# Replacements in a nanobody against a CENP-V/GFA domain-containing protein

Target, a CENP-V/GFA domain-containing protein from Pseudomonadota: MLKGACLCGAVAWTLRDVPDSATACNCTACRRYGALWAYGHENEDISITGETEPYIRGEGLSFNFCKTCGCVAFWRGLQVNQEGRRRMAVNLRLTEPGPISSLPIDHFDGLEKWEDLPRDGRCIQDIWF

Starting nanobody, numbered sequentially along its chain: QVQLQESGGGLVQAGGSLRLSCAASGNIDDDDLMGWYRQAPGKEREFVAGIFWGGYARYADSVKGRFTISRDNAKNTVYLQMNSLKPEDTAVYYCAVFDGFRHGRRGSKSYWGQGTQVTVSS

In silico complex, binder last:
């Protein structure tokens, strides 16, 4: 189980398992938030505590942030899938560095190509610490 | 493992229409990202259309209003309806799936079809 919290502690998330990797998307929103994503489904892999404000950029998802300290804690799908499950991703930047420092990075080109880029052998520690 | 097979390509006159199909074999996660890409001779592969989490569609600016992506979950198939075709739409069209086991599982994988040729004559 991995845990993260916003700077002021009002918003927290839990992720059932430590992820195998972190996703870094270069799209306009993700690069500005500086986010590292780990994916799951609401109330299965991921649980949220505390209240957030949504920021909606389109039809697909909301970025959810703490209204007190501004941390972007997770994004949340605006619709459920055909099995009634809601896609989410938690921002790994909200957890302590130790548990995630060695995770490889999945680079996603959300800006231009909309596809995965090859891993370059670097882990989170190599770039963000 | 996922295997993808595109079909529906061919030769069509400018202003015409084609419907591409991409049939997936194997298990597709409901949250997998699915999309269409194309590559013209001498150019890099480019994004055409995709279905995001929850079934939302996104289009490259060059095809908005002319192309429609859709998904038939019962047939495990994604379609690209291409209307008002132009010679510059001539390319090999590829279907791709970006698998959703990024639930923190090891590695991420993408699967690509072999491509189907679309040729639009003036």
């Amino acid at each position: 189980m991995l845990k993260g919290a916003c700077l002021c502690g009002a918003v927290a998330w839990t992720l059932r398992d430590v992820p195998d990797s972190a996703t870094a998307c270069n799209c306009t929103a993700c690069r500005r938030y500086g986010a590292l994503w780990a994916y799951g489904h609401e109330n299965e892999d991921i649980s949220i505590t505390g209240e957030t404000e949504p920021y909606i950029r389109g039809e697909g998802l909301s970025f959810n942030f703490c209204k007190t300290c501004g941390c972007v804690a997770f994004w949340r799908g605006l619709q459920v899938n055909q099995e009634g499950r809601r896609r989410m991703a938690v921002n790994l930047r909200l957890t302590e560095p130790g548990p995630i420092s060695s995770l490889p990075i999945d680079h996603f080109d959300g800006l231009e190509k909309w596809e995965d880029l090859p891993r370059d052998g670097r882990c989170i520690q190599d770039i963000w610490f | 493992q996922v295997q993808l097979q595109e079909s529906g390509g061919g030769l069509v006159q400018a202003g015409g229409s084609l419907r591409l199909s991409c049939a997936a074999s194997g298990n597709i996660d409901d949250d997998d990202l699915m999309g269409w890409y194309r590559q013209a001779p001498g150019k890099e592969r480019e994004f055409v259309a995709g279905i995001f989490w929850g079934g939302y569609a996104r289009y490259a600016d060059s095809v908005k209003g002319r192309f429609t992506i859709s998904r038939d979950n019962a047939k495990n198939t994604v379609y690209l309806q291409m209307n008002s075709l132009k010679p510059e739409d001539t390319a090999v069209y590829y279907c791709a799936v970006f698998d959703g086991f990024r639930h923190g599982r090891r590695g991420s994988k993408s699967y690509w079809g072999q491509g189907t040729q679309v040729t639009v004559s003036s």

All structures and binding changes here are computational predictions, not laboratory observations.

## Round 1: F52G, R102T and G107L

Q: Would F52G, R102T and G107L be a step backward for the starting template?

A: Yes, predicted binding worsens. In the template, F52 (CDR2) rests against target W114. In CDR3, R102 lies on target Y39 and forms a salt bridge with target D116, while G107 grazes target R119. The variant has no reliable pose, and no replacement can be singled out.

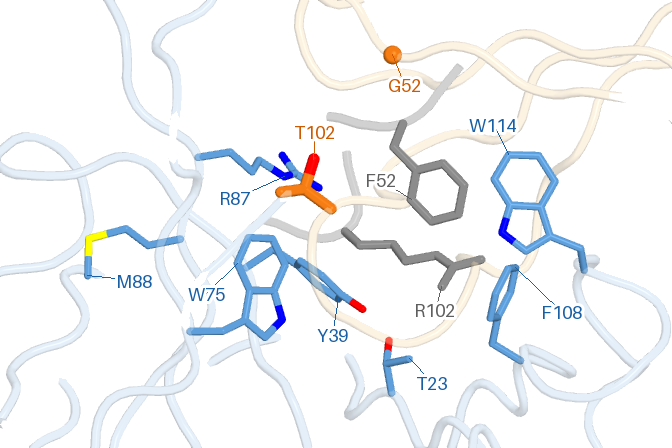
R102T and F52G overlaid on the template's pose near target Y39 and W114, with old side chains gray, new ones orange and target residues blue. These views use one predicted model apiece and draw its polar contacts as dashes; the text counts only contacts that most of the models share.

## Round 2: G54Y

Q: Does G54Y strengthen, weaken or preserve predicted binding?

A: It weakens it. G54 in CDR2 only brushes target Q79, and the variant cannot be placed confidently. Tyrosine may be too bulky here, or the loop may need glycine's flexibility.

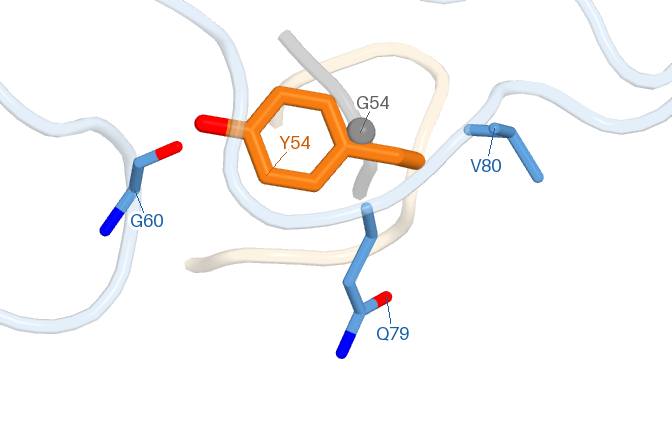
G54Y overlaid on the template's pose, with target G60, Q79 and V80.

## Round 3: R102K

Q: Relative to the template, would R102K be expected to raise or lower binding?

A: Neither; it would likely change little. Lysine keeps the charge but gives up the contacts with target Y39 and D116, merely skimming target R87. Those contacts therefore seem dispensable.

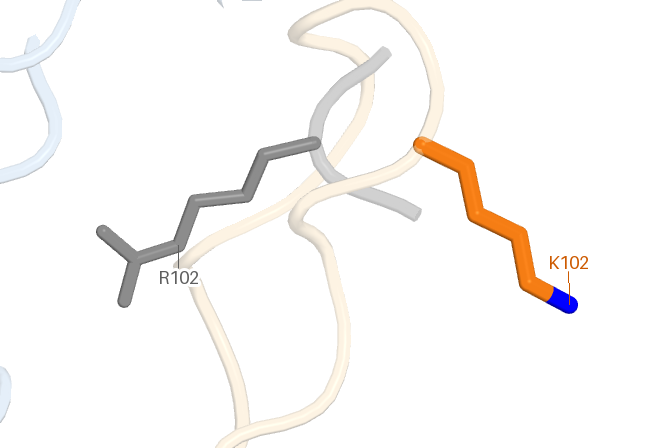
R102K, with the template overlaid on the variant's pose and no target residue near enough to draw.

## Round 4: F52S

Q: Does F52S leave affinity intact?

A: No, predicted affinity drops. Serine removes the ring that meets target W114, and no dependable pose emerges. A small polar side chain probably covers tryptophan's broad face poorly.

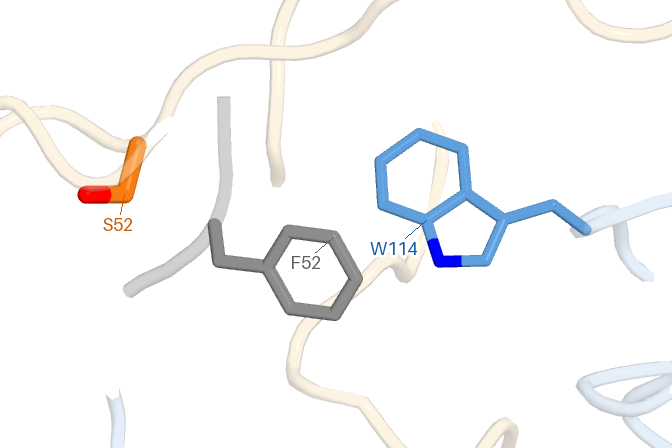
F52S overlaid on the template's pose, with target W114.

## Round 5: Y56R

Q: Should Y56R be considered a gain-of-binding variant?

A: No, it is predicted to lose binding. Y56 in CDR2 lies against target E59 and G60. Arginine could in principle pair with the glutamate, but the pose becomes uncertain, suggesting that a flat ring suits this loop better.

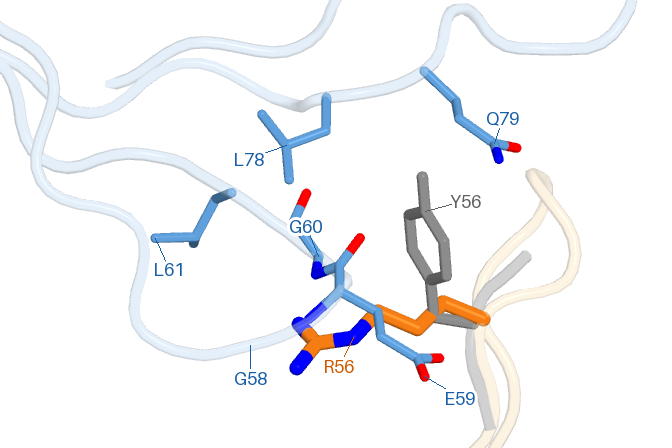
Y56R overlaid on the template's pose, with target E59, G60 and Q79.

## Round 6: F98Q

Q: Would F98Q set this binder back?

A: Yes, modelled binding worsens. F98 in CDR3 presses against target E115, and the glutamine variant has no trustworthy pose. In this template, the ring may provide useful packing.

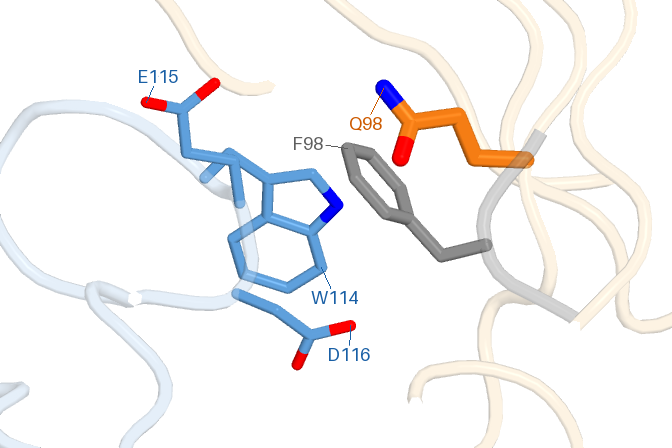
F98Q beside target W114, E115 and D116.

## Round 7: M34Y

Q: What is your best estimate of how M34Y affects binding?

A: It preserves it, by this estimate. Methionine and tyrosine at this CDR1 position both make only marginal contact with target W114, so the ring apparently adds little.

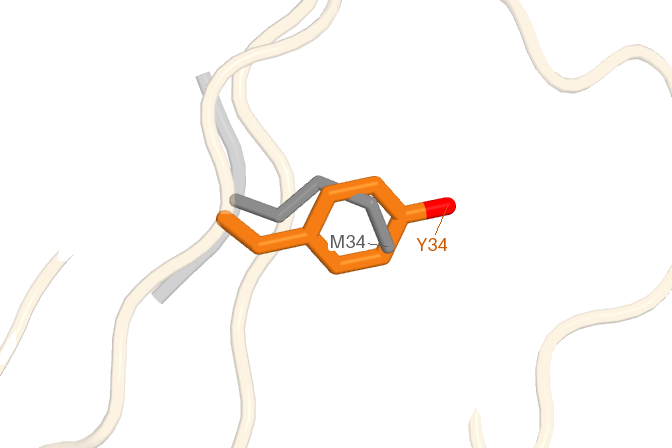
M34Y, with no target residue near enough to draw.

## Round 8: F98A

Q: Would F98A be expected to raise or lower binding?

A: Lower it, most likely. Alanine removes the ring that meets target E115, and the pose is unresolved. As with glutamine, lost packing is a plausible cause.

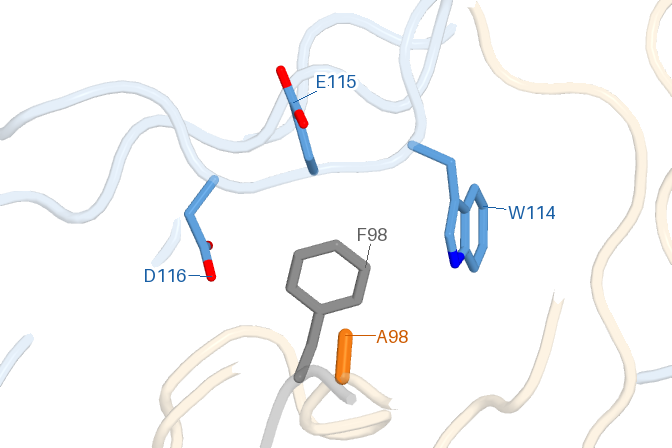
F98A beside target W114, E115 and D116.

## Round 9: F52Y, G54T and R105N

Q: Does affinity stay intact with F52Y, G54T and R105N?

A: No, computed affinity falls. These replacements alter the ring against target W114, the glycine near target Q79 and a CDR3 arginine that brushes target D20 and S21. No reliable pose results, and their separate effects are unknown.

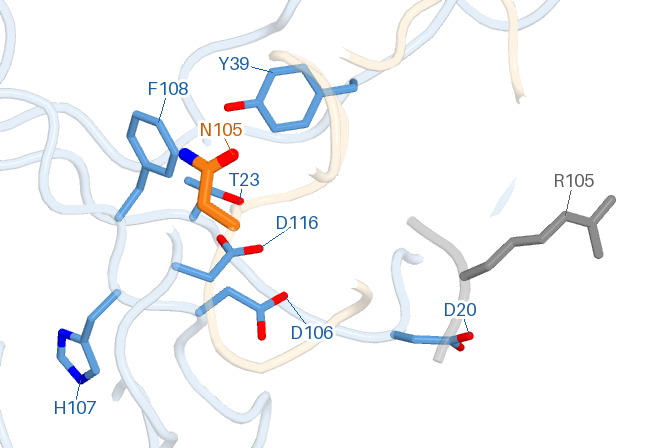
R105N overlaid on the template's pose, with target D20, Y39 and D106.

## Round 10: D31T, F52L and Y56F

Q: Do D31T, F52L and Y56F make a gain-of-binding variant?

A: No, it is expected to lose binding. D31 in CDR1 hydrogen-bonds to target H41 and lies against target R87. Threonine removes its charge, while the other replacements change side chains facing target W114, E59 and G60. The pose is uncertain, as is each replacement's part.

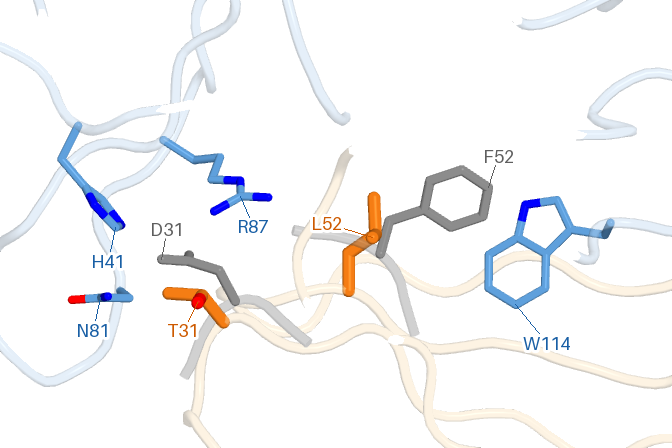
D31T and F52L overlaid on the template's pose, with target H41, R87 and W114.

## Round 11: R105Y

Q: Would R105Y be a step backward?

A: No, the prediction is more like standing still. Arginine grazes target D20 and S21, and tyrosine only the serine. With so little contact, the charge appears optional in this template.

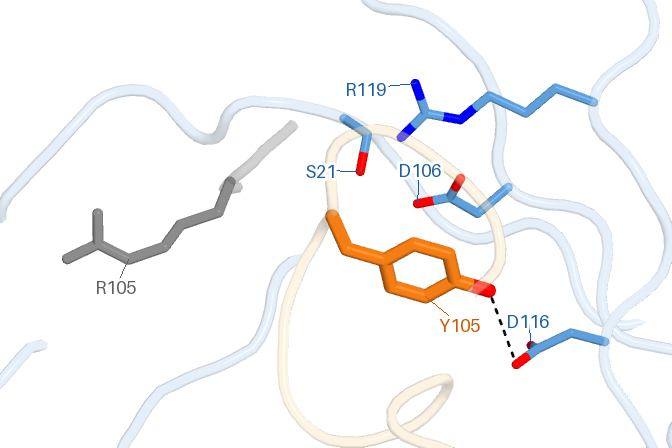
R105Y, with the template overlaid on the variant's pose near target S21, D106 and R119.

## Round 12: G104N

Q: Would you estimate that G104N strengthens, weakens or preserves binding?

A: It strengthens it, by this estimate. G104 in CDR3 forms a backbone-to-backbone hydrogen bond with target D20, whereas asparagine only skims target D20 and Y39. These contacts do not explain the gain. G104N is the first replacement carried into the template.

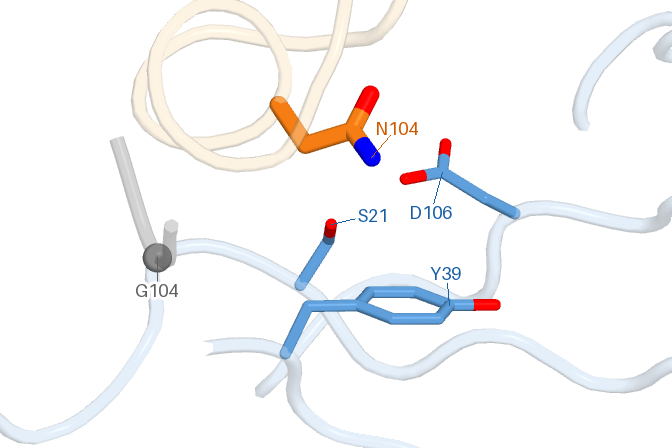
G104N, with the earlier template overlaid on the variant's pose near target S21, Y39 and D106.

## Round 13: D30Q, F101D and R106L

Q: Would D30Q, F101D and R106L be expected to raise or lower binding against the new template?

A: Lower it sharply, most likely. D30 in CDR1 meets target N81 and Q82, hydrogen-bonding to the latter's backbone. In CDR3, F101 rests on target Y39, and the R106 backbone bonds to target D20. The variant has no dependable pose. Putting a charge against the tyrosine may be costly, but that replacement is not tested alone.

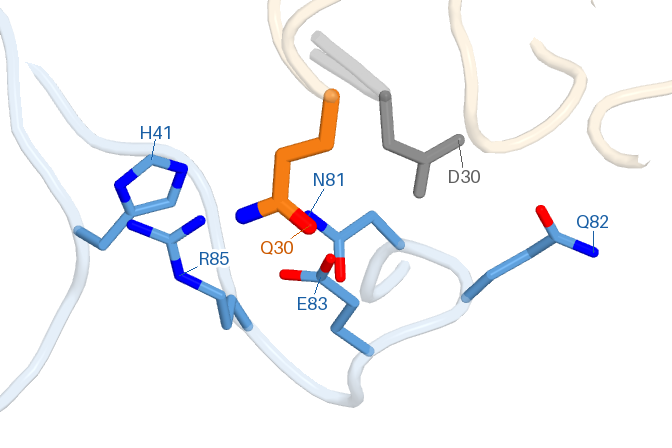
D30Q overlaid on the template's pose, with target N81, Q82 and E83.

## Round 14: L33N, F98Y and R105K

Q: Do L33N, F98Y and R105K leave affinity intact?

A: No, modelled affinity drops. L33 in CDR1 sits against target W114, F98 meets target E115, and R105 brushes target D17 and D20. The variant cannot be placed reliably. Added polarity around the tryptophan might contribute, though the effects cannot be separated.

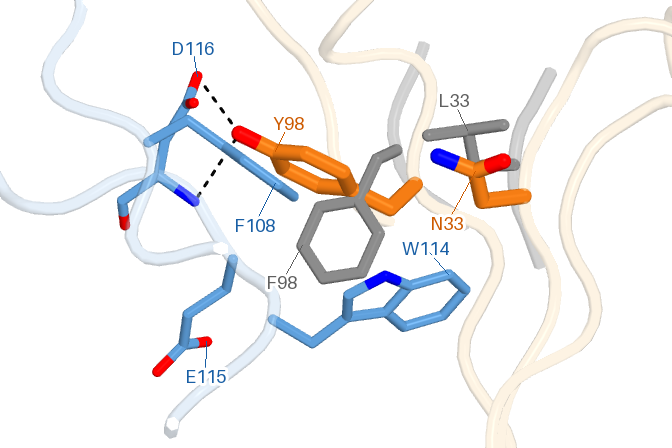
F98Y and L33N near target F108, W114 and E115.

## Round 15: F52L

Q: Should F52L alone count as a gain-of-binding variant?

A: No, it is predicted to be about neutral and is not kept. Leucine has no consistent contact with target W114 or any other target residue. Meanwhile, binder L33 gains contact with target F108, and binder N73 loses its hydrogen bond to target Q82. Considered alongside serine in the earlier template, this suggests that hydrophobic bulk at position 52 may suffice without a ring.

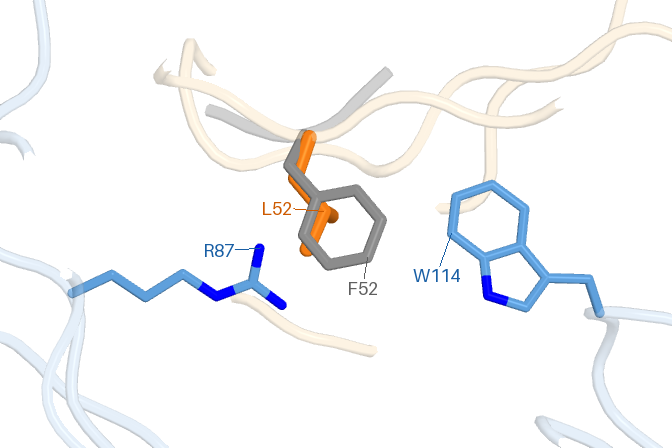
F52L near target R87 and W114.

## Round 16: R58K, G100I and S108R

Q: Would R58K, G100I and S108R be a step backward?

A: No, a predicted step forward. K58 in CDR2 keeps arginine's contact with target W114 and its hydrogen bond to the target G110 backbone. In CDR3, G100 only grazes target R87, whereas I100 settles against target F108. S108 skims target D106 and D116, whereas R108 forms salt bridges with both and hydrogen-bonds to target T23.

Elsewhere, binder D31 trades packing against target H41 for a salt bridge with target R87. Binder F101 gains contact with target W75 and R87, and binder R106 loses its backbone bond to target D20. Hydrophobic packing and charge pairing plausibly help, but the credit is shared. All three replacements join the template.

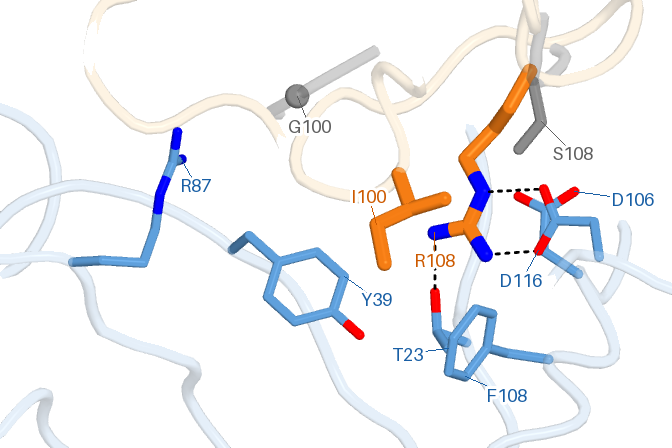
S108R and G100I with target T23, D106, F108 and D116.

## Round 17: F98Q

Q: In this template, does F98Q strengthen, weaken or preserve predicted binding?

A: It strengthens it, and is kept. Phenylalanine lies against target E115, whereas glutamine's amide can hydrogen-bond and reaches the target W114 backbone. The same replacement fares worse in round 6, so its value depends on context. Perhaps the replacements adopted since then hold CDR3 well enough to make the ring unnecessary.

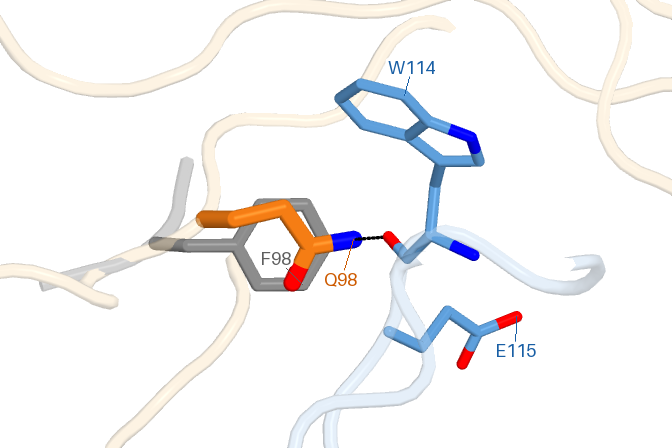
F98Q beside target W114 and E115.

## The resulting design

The best design carries R58K, F98Q, G100I, G104N and S108R. It is predicted to bind far better than the start, with a confidently modelled interface.

Its sequence: QVQLQESGGGLVQAGGSLRLSCAASGNIDDDDLMGWYRQAPGKEREFVAGIFWGGYAKYADSVKGRFTISRDNAKNTVYLQMNSLKPEDTAVYYCAVQDIFRHNRRGRKSYWGQGTQVTVSS

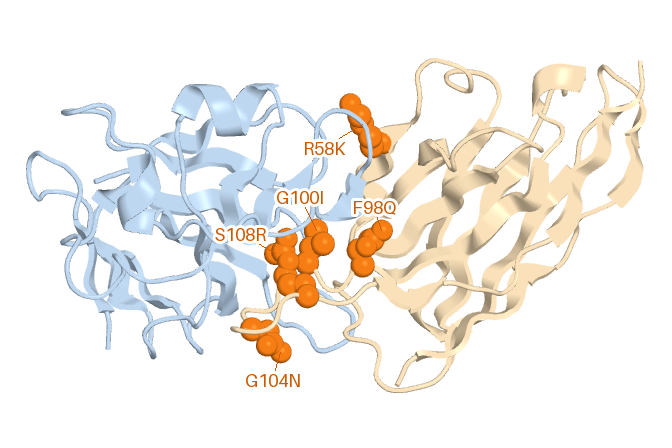
The whole complex, with the target pale blue, the binder pale orange and replaced side chains as orange spheres.

## What this target wants from a binder

The predictions favor nonpolar packing around target W114, supplied by binder L33, F47, F52 and the stem of K58, with Y37 and Q98 hydrogen-bonding to its backbone. Binder I100 covers target F108, the rings of W53 and F101 meet target W75 and R87, and Y56 lies on target E59 and G60.

Complementary charges accompany this packing: binder D29 and D31 pair with target R87, R108 with target D106 and D116, and R105 with target D20. Binder D30 hydrogen-bonds to target N81 and Q82, and H103 to target S21 and Y39. Many of these contacts are not tested individually.

The predictions favor asparagine over glycine at binder position 104 and argue against serine at 52, tyrosine at 54 and arginine at 56. At 98, alanine and glutamine both fare worse in the starting design, and glutamine is favored only with the other retained replacements in place.